Scientist: The target is the bacterial phosphate import ATP-binding protein PstB 3: MSIYDNIAFGPRTHGIRAKLKLDEIVENSLKAAAIWEETKDRLKKSALSLSGGQQQRLCIARALAVEPEVLLMDEPTSALDPISTSKIEDLVGELKMNYTIAIVTHNMQQAARISDKTAFFLLGDMIEYSTTDDIFSMPHDKRTEDYITGRFG

The starting minibinder is: MDIKALAEALLQRIRRHRDREAQFLAVTRPEDLEEILEVIRELEESGEADGMSEEEIEKRLEEAAADAGFLFSRRR

Predicted complex (target, then binder):
Amino acid sequence: MSIYDNIAFGPRTHGIRAKLKLDEIVENSLKAAAIWEETKDRLKKSALSLSGGQQQRLCIARALAVEPEVLLMDEPTSALDPISTSKIEDLVGELKMNYTIAIVTHNMQQAARISDKTAFFLLGDMIEYSTTDDIFSMPHDKRTEDYITGRFG
Amino acid sequence: MDIKALAEALLQRIRRHRDREAQFLAVTRPEDLEEILEVIRELEESGEADGMSEEEIEKRLEEAAADAGFLFSRRR
Repeated sequence: MSIYDNIAFGPRTHGIRAKLKLDEIVENSLKAAAIWEETKDRLKKSALSLSGGQQQRLCIARALAVEPEVLLMDEPTSALDPISTSKIEDLVGELKMNYTIAIVTHNMQQAARISDKTAFFLLGDMIEYSTTDDIFSMPHDKRTEDYITGRFG
Repeated sequence: MDIKALAEALLQRIRRHRDREAQFLAVTRPEDLEEILEVIRELEESGEADGMSEEEIEKRLEEAAADAGFLFSRRR
């Protein structure tokens, strides 16, 4: 699937058919995901030609194209190198000014860097939810404390 | 936006990490997500989400994806 078609899929599904409108949505979404300049001359090319980090930003652009109220991200950087991870975290820092973002991650340091509040889940069950500062410095549940400190006792 | 569908979708994504690792849900602008998290807690307490078939889970994810932006990592 081309870069263009990746972004246009959601809007088309929601009934947007006018080419001029779709073109505008695609451009604005790619700009919002910080990948427009890297893709504007190859919109008809396959998205598989992009690097893993670029493909991840393309996925963010695709999610933005339907104008969501919430962005849900499941392990968005787990397969990425440190430089690409940093770029995604920076982009999240920009997007959070306009969107509510929830990121599922096993990376404790990433959660601490990017979020305002954090929920800790163990074996699929929510154990506690508090401000990110509190959960990592003064957790209320011993299971949270043991995981964060590395004391599996 | 369908809060229950979103809560079900989010809970099921967290539960797909069956390697028994701990997971963090890192939230920005939490005011918009507080209602979703309350529903997640209710689903856990009632057990309503525990018996969902693979087909029901897939349907809930499709319903939520129509109203929210999802970014999925690939399972490894």

Colleague: All structures and binding effects here are computed estimates, untested by experiment.

Scientist: What does R13I do in the binder's first helix?

Colleague: Predicted affinity increases, making this the running best. Isoleucine gives up arginine's salt bridge to target D74 but still touches it, and binder Q23 gains a hydrogen bond to the target's H106 backbone. A medium-sized aliphatic side chain may suit this helical position.

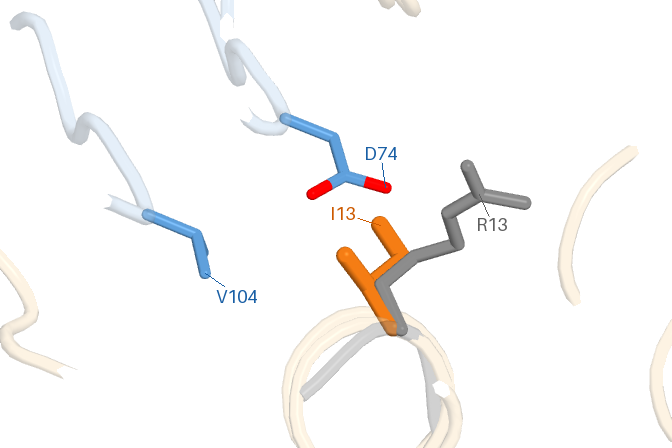
R13I beside target D74 and V104, with the old side chain gray, the new orange and target residues blue. In every panel, a dashed line is a polar contact in that particular model; some don't hold up in repeat predictions, and the text doesn't count them.

Scientist: And Q23R/V27A, in the first strand?

Colleague: That candidate ranks worse. Arginine turns a hydrogen bond with target E75 into a salt bridge but loses the bond to target H106. Alanine preserves valine's backbone pairing. Either swap could be responsible.

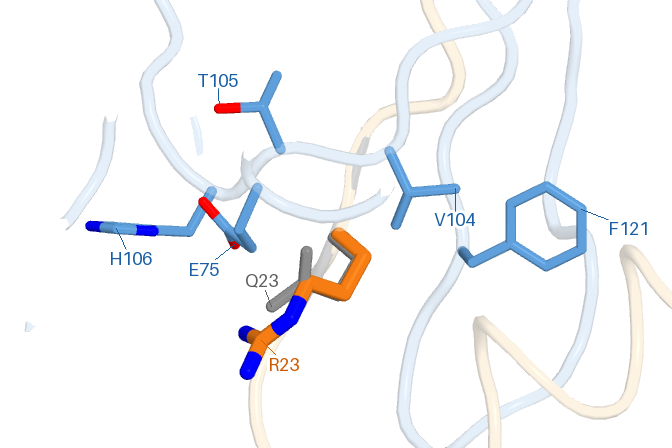
Q23R near target E75, H106 and F121.

Scientist: What about L37I/E44Q, in the second helix?

Colleague: It ranks better, and both swaps join the running best. Isoleucine keeps leucine's contacts with target M126 and Y129. Glutamine removes a negative charge beside target D125, plausibly easing repulsion, though neither swap is tested alone.

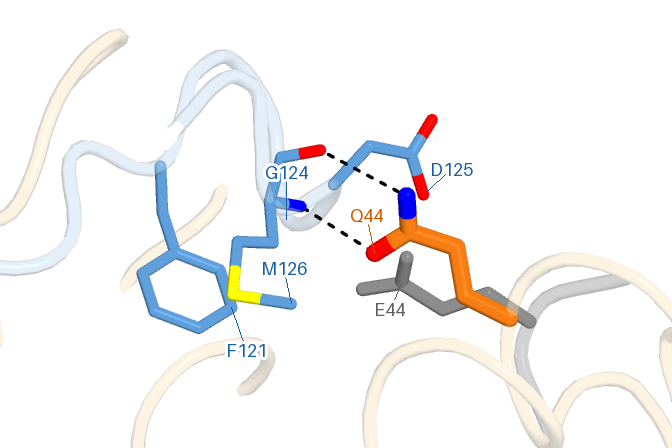
E44Q beside target D125 and M126.

Scientist: How does Q23N/I37L fare?

Colleague: Predicted affinity decreases. The shorter asparagine loses the hydrogen bonds to target E75 and H106, while the restored leucine touches target Y129 but no longer M126. Their effects can't be separated.

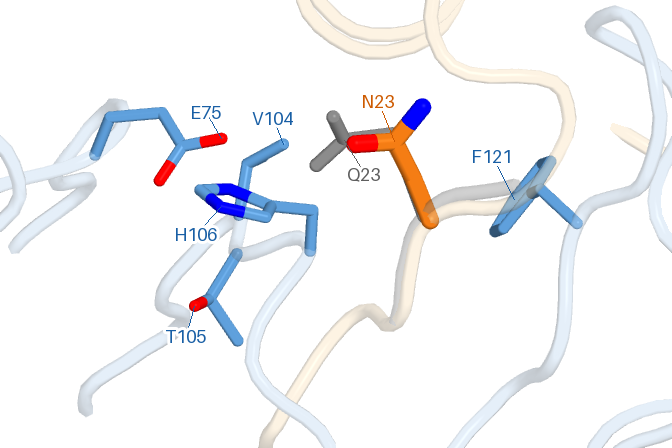
Q23N near target E75, H106 and F121.

Scientist: And M1F/L71K, at the N-terminus and in the second strand?

Colleague: This pair ranks worse. Binder L71 nestles against target C59, I60 and M73 and pairs with the target backbone. Lysine loses those interactions, perhaps because its charge suits that hydrophobic patch poorly. Binder residue 1 also shifts from target V70 to E69.

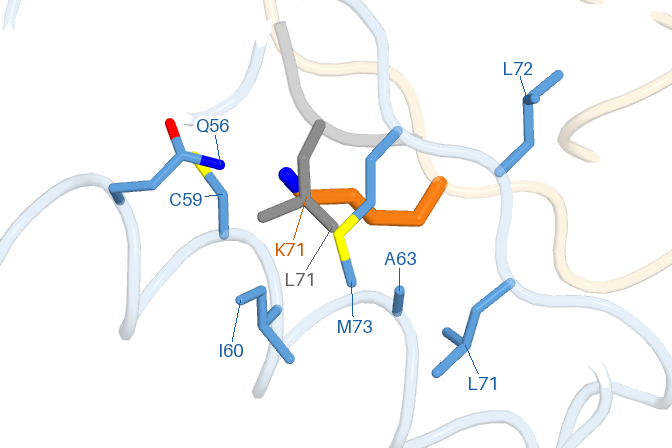
L71K near target C59, I60 and M73, with the old binder overlaid on the new pose.

Scientist: What happens with L6F/F24R?

Colleague: Predicted affinity drops. In the first helix, F6 gains contact with target V70 and L72. In the first strand, arginine loses phenylalanine's contacts with target F136 and Y147, suggesting that this hydrophobic pocket prefers a ring to a charge, though both swaps may contribute.

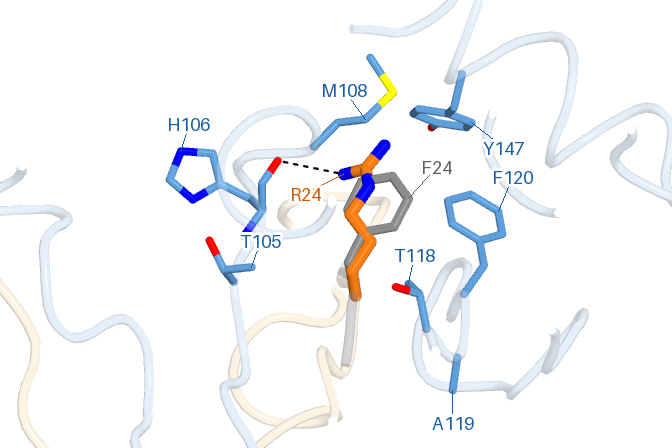
F24R among target M108, F120 and Y147.

Scientist: What about I13P?

Colleague: It ranks far worse. Proline still touches target D74 and V104, but binder R15 loses its hold on target G124. Lacking a backbone amide hydrogen, proline probably disturbs the first helix.

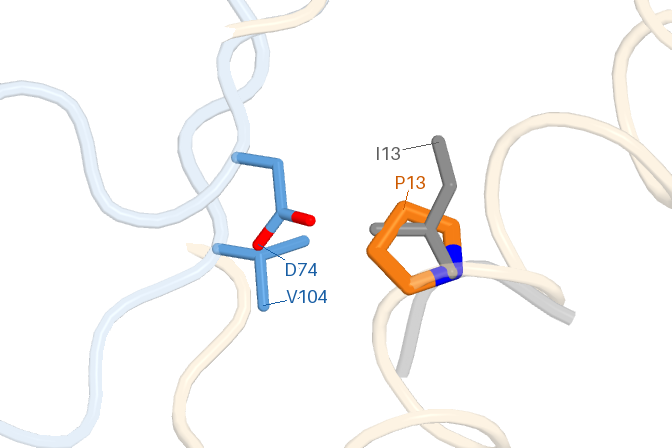
I13P beside target D74 and V104.

Scientist: And G51R/D67H, in a loop and the third helix?

Colleague: The ranking hardly moves, so neither is kept. Binder position 51 has no lasting target contact either way, and 67 bonds to target E69 through its backbone, which histidine also supplies.

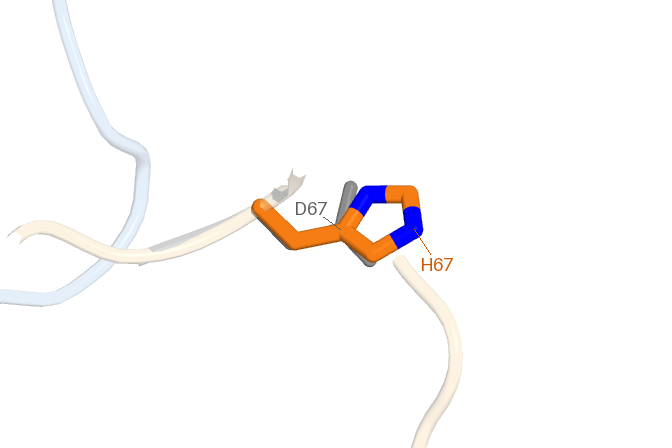
D67H, with no target residue near enough to draw.

Scientist: How does I13L compare?

Colleague: Predicted affinity is about the same, and isoleucine stays. Leucine, similarly sized and nonpolar, meets the same target residues, D74 and V104.

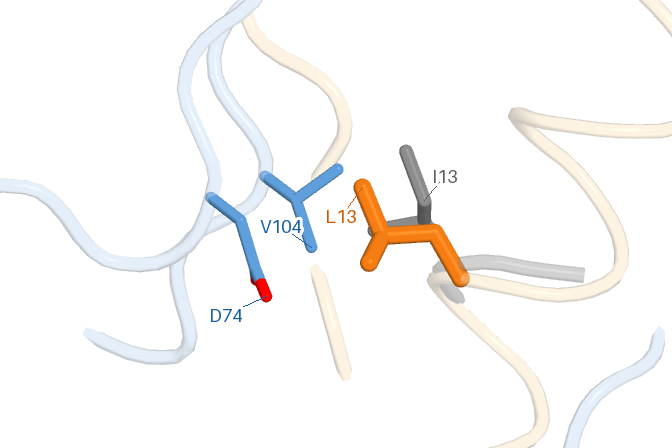
I13L beside target D74 and V104.

Scientist: What does Q23S do?

Colleague: It ranks about level, so glutamine remains. Serine loses the hydrogen bonds to target E75 and H106 but keeps backbone pairing with target F121. Those side-chain bonds therefore seem dispensable, and their loss alone is unlikely to explain the earlier setbacks here.

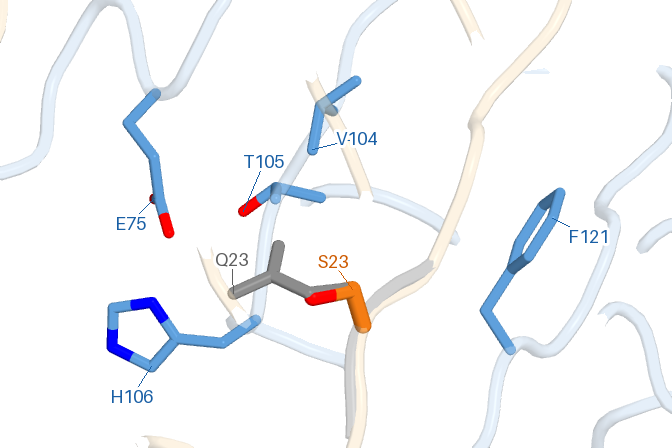
Q23S near target E75, H106 and F121.

Scientist: And F72L, in the loop after the second strand?

Colleague: There is little predicted change, and it isn't adopted. Phenylalanine rests against target D74 whereas leucine only grazes it, so that contact apparently adds little.

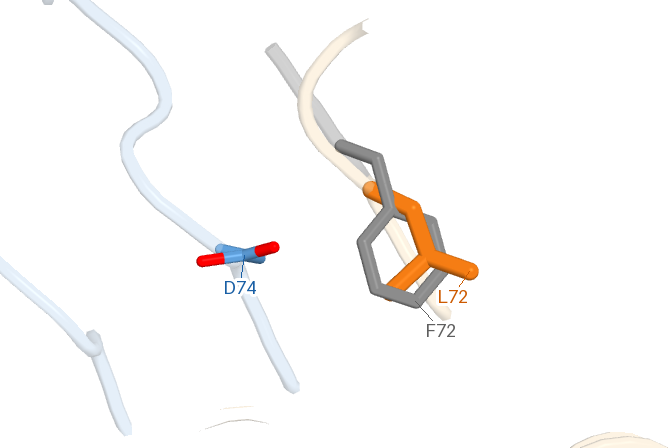
F72L beside target D74.

Scientist: What about L11E, in the first helix?

Colleague: Predicted affinity decreases. Leucine only brushes target F121 and G124, and glutamate makes no stable contact. However, binder R15 loses its bonds to target G124 and D125. The new acid, one turn away, may divert that arginine.

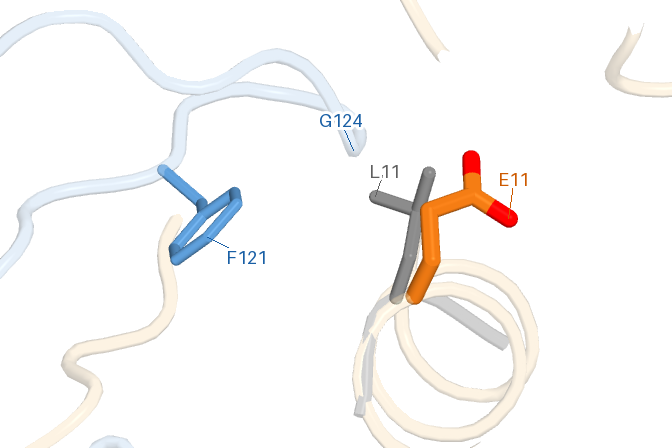
L11E near target F121 and G124.

Scientist: How does R15D/R41Q do?

Colleague: It ranks far worse. Aspartate loses the hydrogen bond to target G124 and the salt bridge to target D125, which it may now repel. Glutamine in the second helix still touches target M126, so charge reversal is the likelier, though unproven, cause.

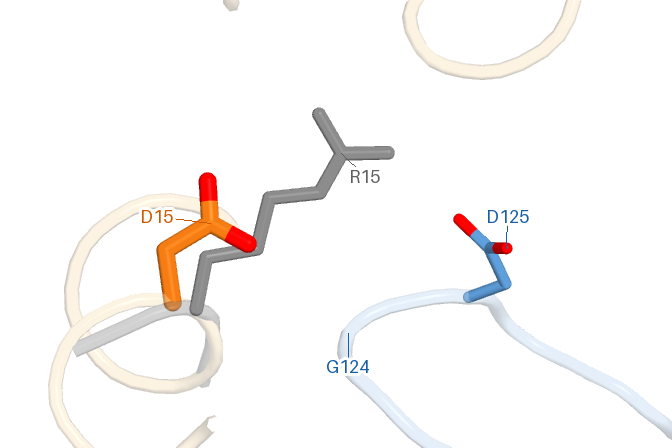
R15D beside target G124 and D125.

Scientist: And D67F/F70S?

Colleague: Predicted affinity holds roughly steady, and the running best stands. Binder position 67 loses its backbone bond to target E69, and serine in the second strand retains little of phenylalanine's contact with target L72. The contacts don't explain this tolerance.

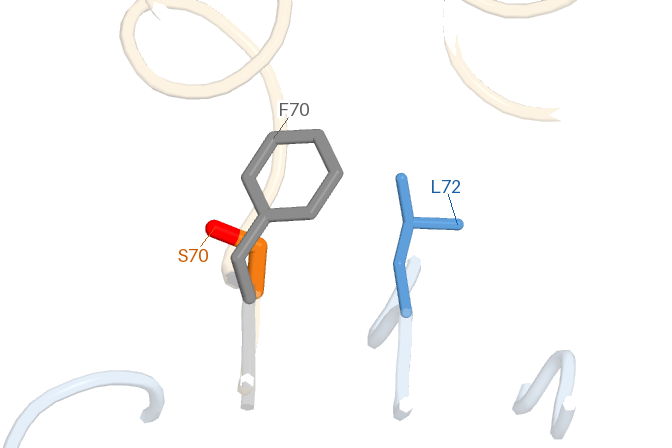
F70S beside target L72.

Scientist: What comes of L25F/A68L, in the first strand and a loop?

Colleague: The candidate ranks worse. Both larger residues keep their contacts, 25 with target A102 and F121, and 68 with target V70 and L72. Phenylalanine even adds target V104. Crowding is possible, but the contacts give no clear reason.

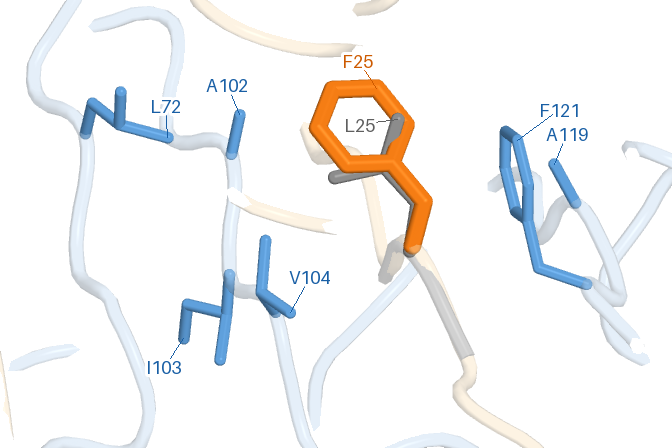
L25F among target A102, V104 and F121.

Scientist: What about Q23Y/F72P?

Colleague: Predicted affinity increases, and this becomes the running best. Tyrosine replaces glutamine's side-chain hydrogen bonds with packing across target E75, T105 and H106. Proline largely leaves target D74, while binder S73 settles against it and binder R74 against target Q56. The broad ring, a stiffer loop or both may help.

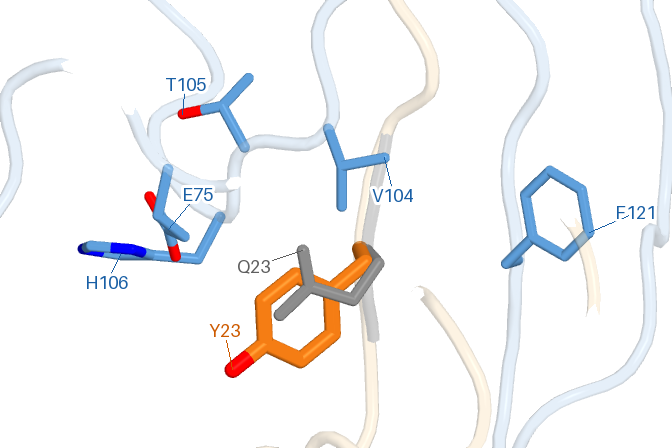
Q23Y near target E75, T105 and H106.

Scientist: And H17Y, in the loop after the first helix?

Colleague: That one ranks worse. Tyrosine keeps the hydrogen bond to target D74 and adds packing, but binder R20 and E21 lose packing against target H106 and L123, respectively. The bigger ring may displace the loop.

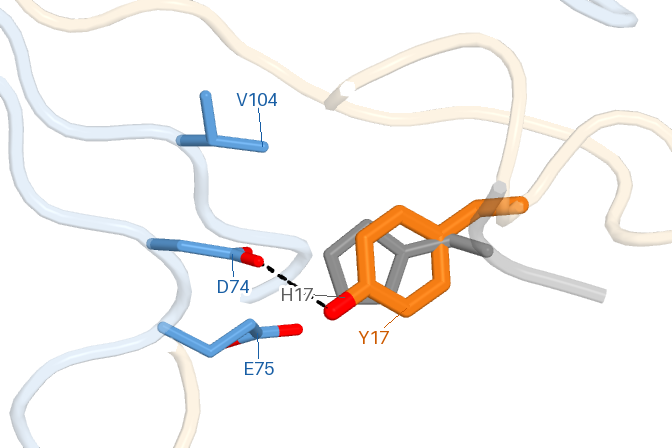
H17Y near target D74, E75 and V104.

Scientist: How does I13Y/L25M fare?

Colleague: Predicted affinity falls sharply. Tyrosine gains a hydrogen bond to target D74 but loses target V104, while methionine adds contact with target A119. Binder Y23, I40 and A68 also lose contacts. The new shapes may fit poorly, with neither swap singled out.

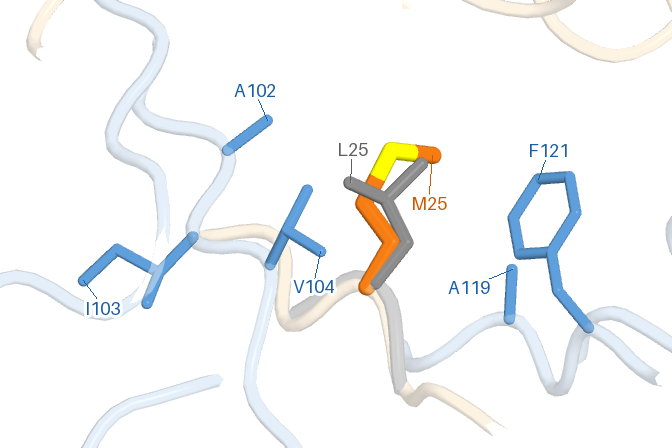
L25M among target A102, A119 and F121.

Scientist: What about E21L/D67Y?

Colleague: It ranks about the same and isn't kept. Binder loop position 21 retains its backbone bond to target L123, as does 67 to target E69, which may explain why these side chains matter little.

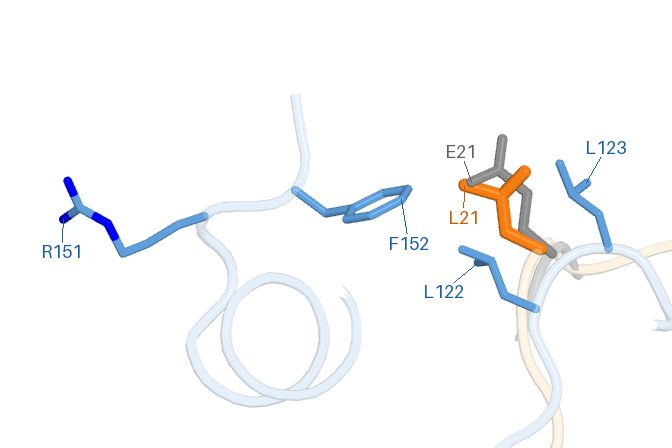
E21L near target L122, L123, R151 and F152.

Scientist: Which design is best overall?

Colleague: The one carrying R13I/Q23Y/L37I/E44Q/F72P, which ranks far better than the start and has a confidently predicted interface: MDIKALAEALLQIIRRHRDREAYFLAVTRPEDLEEIIEVIRELQESGEADGMSEEEIEKRLEEAAADAGFLPSRRR

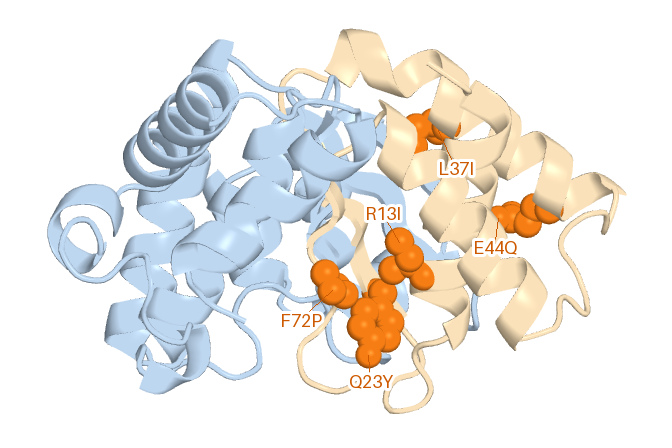
The final complex, with the target pale blue, the binder pale orange and changed side chains as orange spheres.

Scientist: So what does this target want from a binder?

Colleague: The predictions favor two binder strands, around 22–28 and 69–71, pairing with the target's backbone and anchored by hydrophobic side chains. Binder F24 sits among target M108, F120, F136 and Y147, and binder L71 against target C59, I60 and M73. They also favor isoleucine or leucine at binder 13 and, near target D125, a positive R15 and neutral Q44. Support for Q44 comes only together with I37, and for Y23 only with P72.

They argue against proline at binder 13, glutamate at 11 and tyrosine at 17. Paired swaps also caution against an acid at 15, positive charges at 24 or 71, and aromatic rings at 13 or 25. Binder positions 21, 51, 67 and 70 appear more forgiving.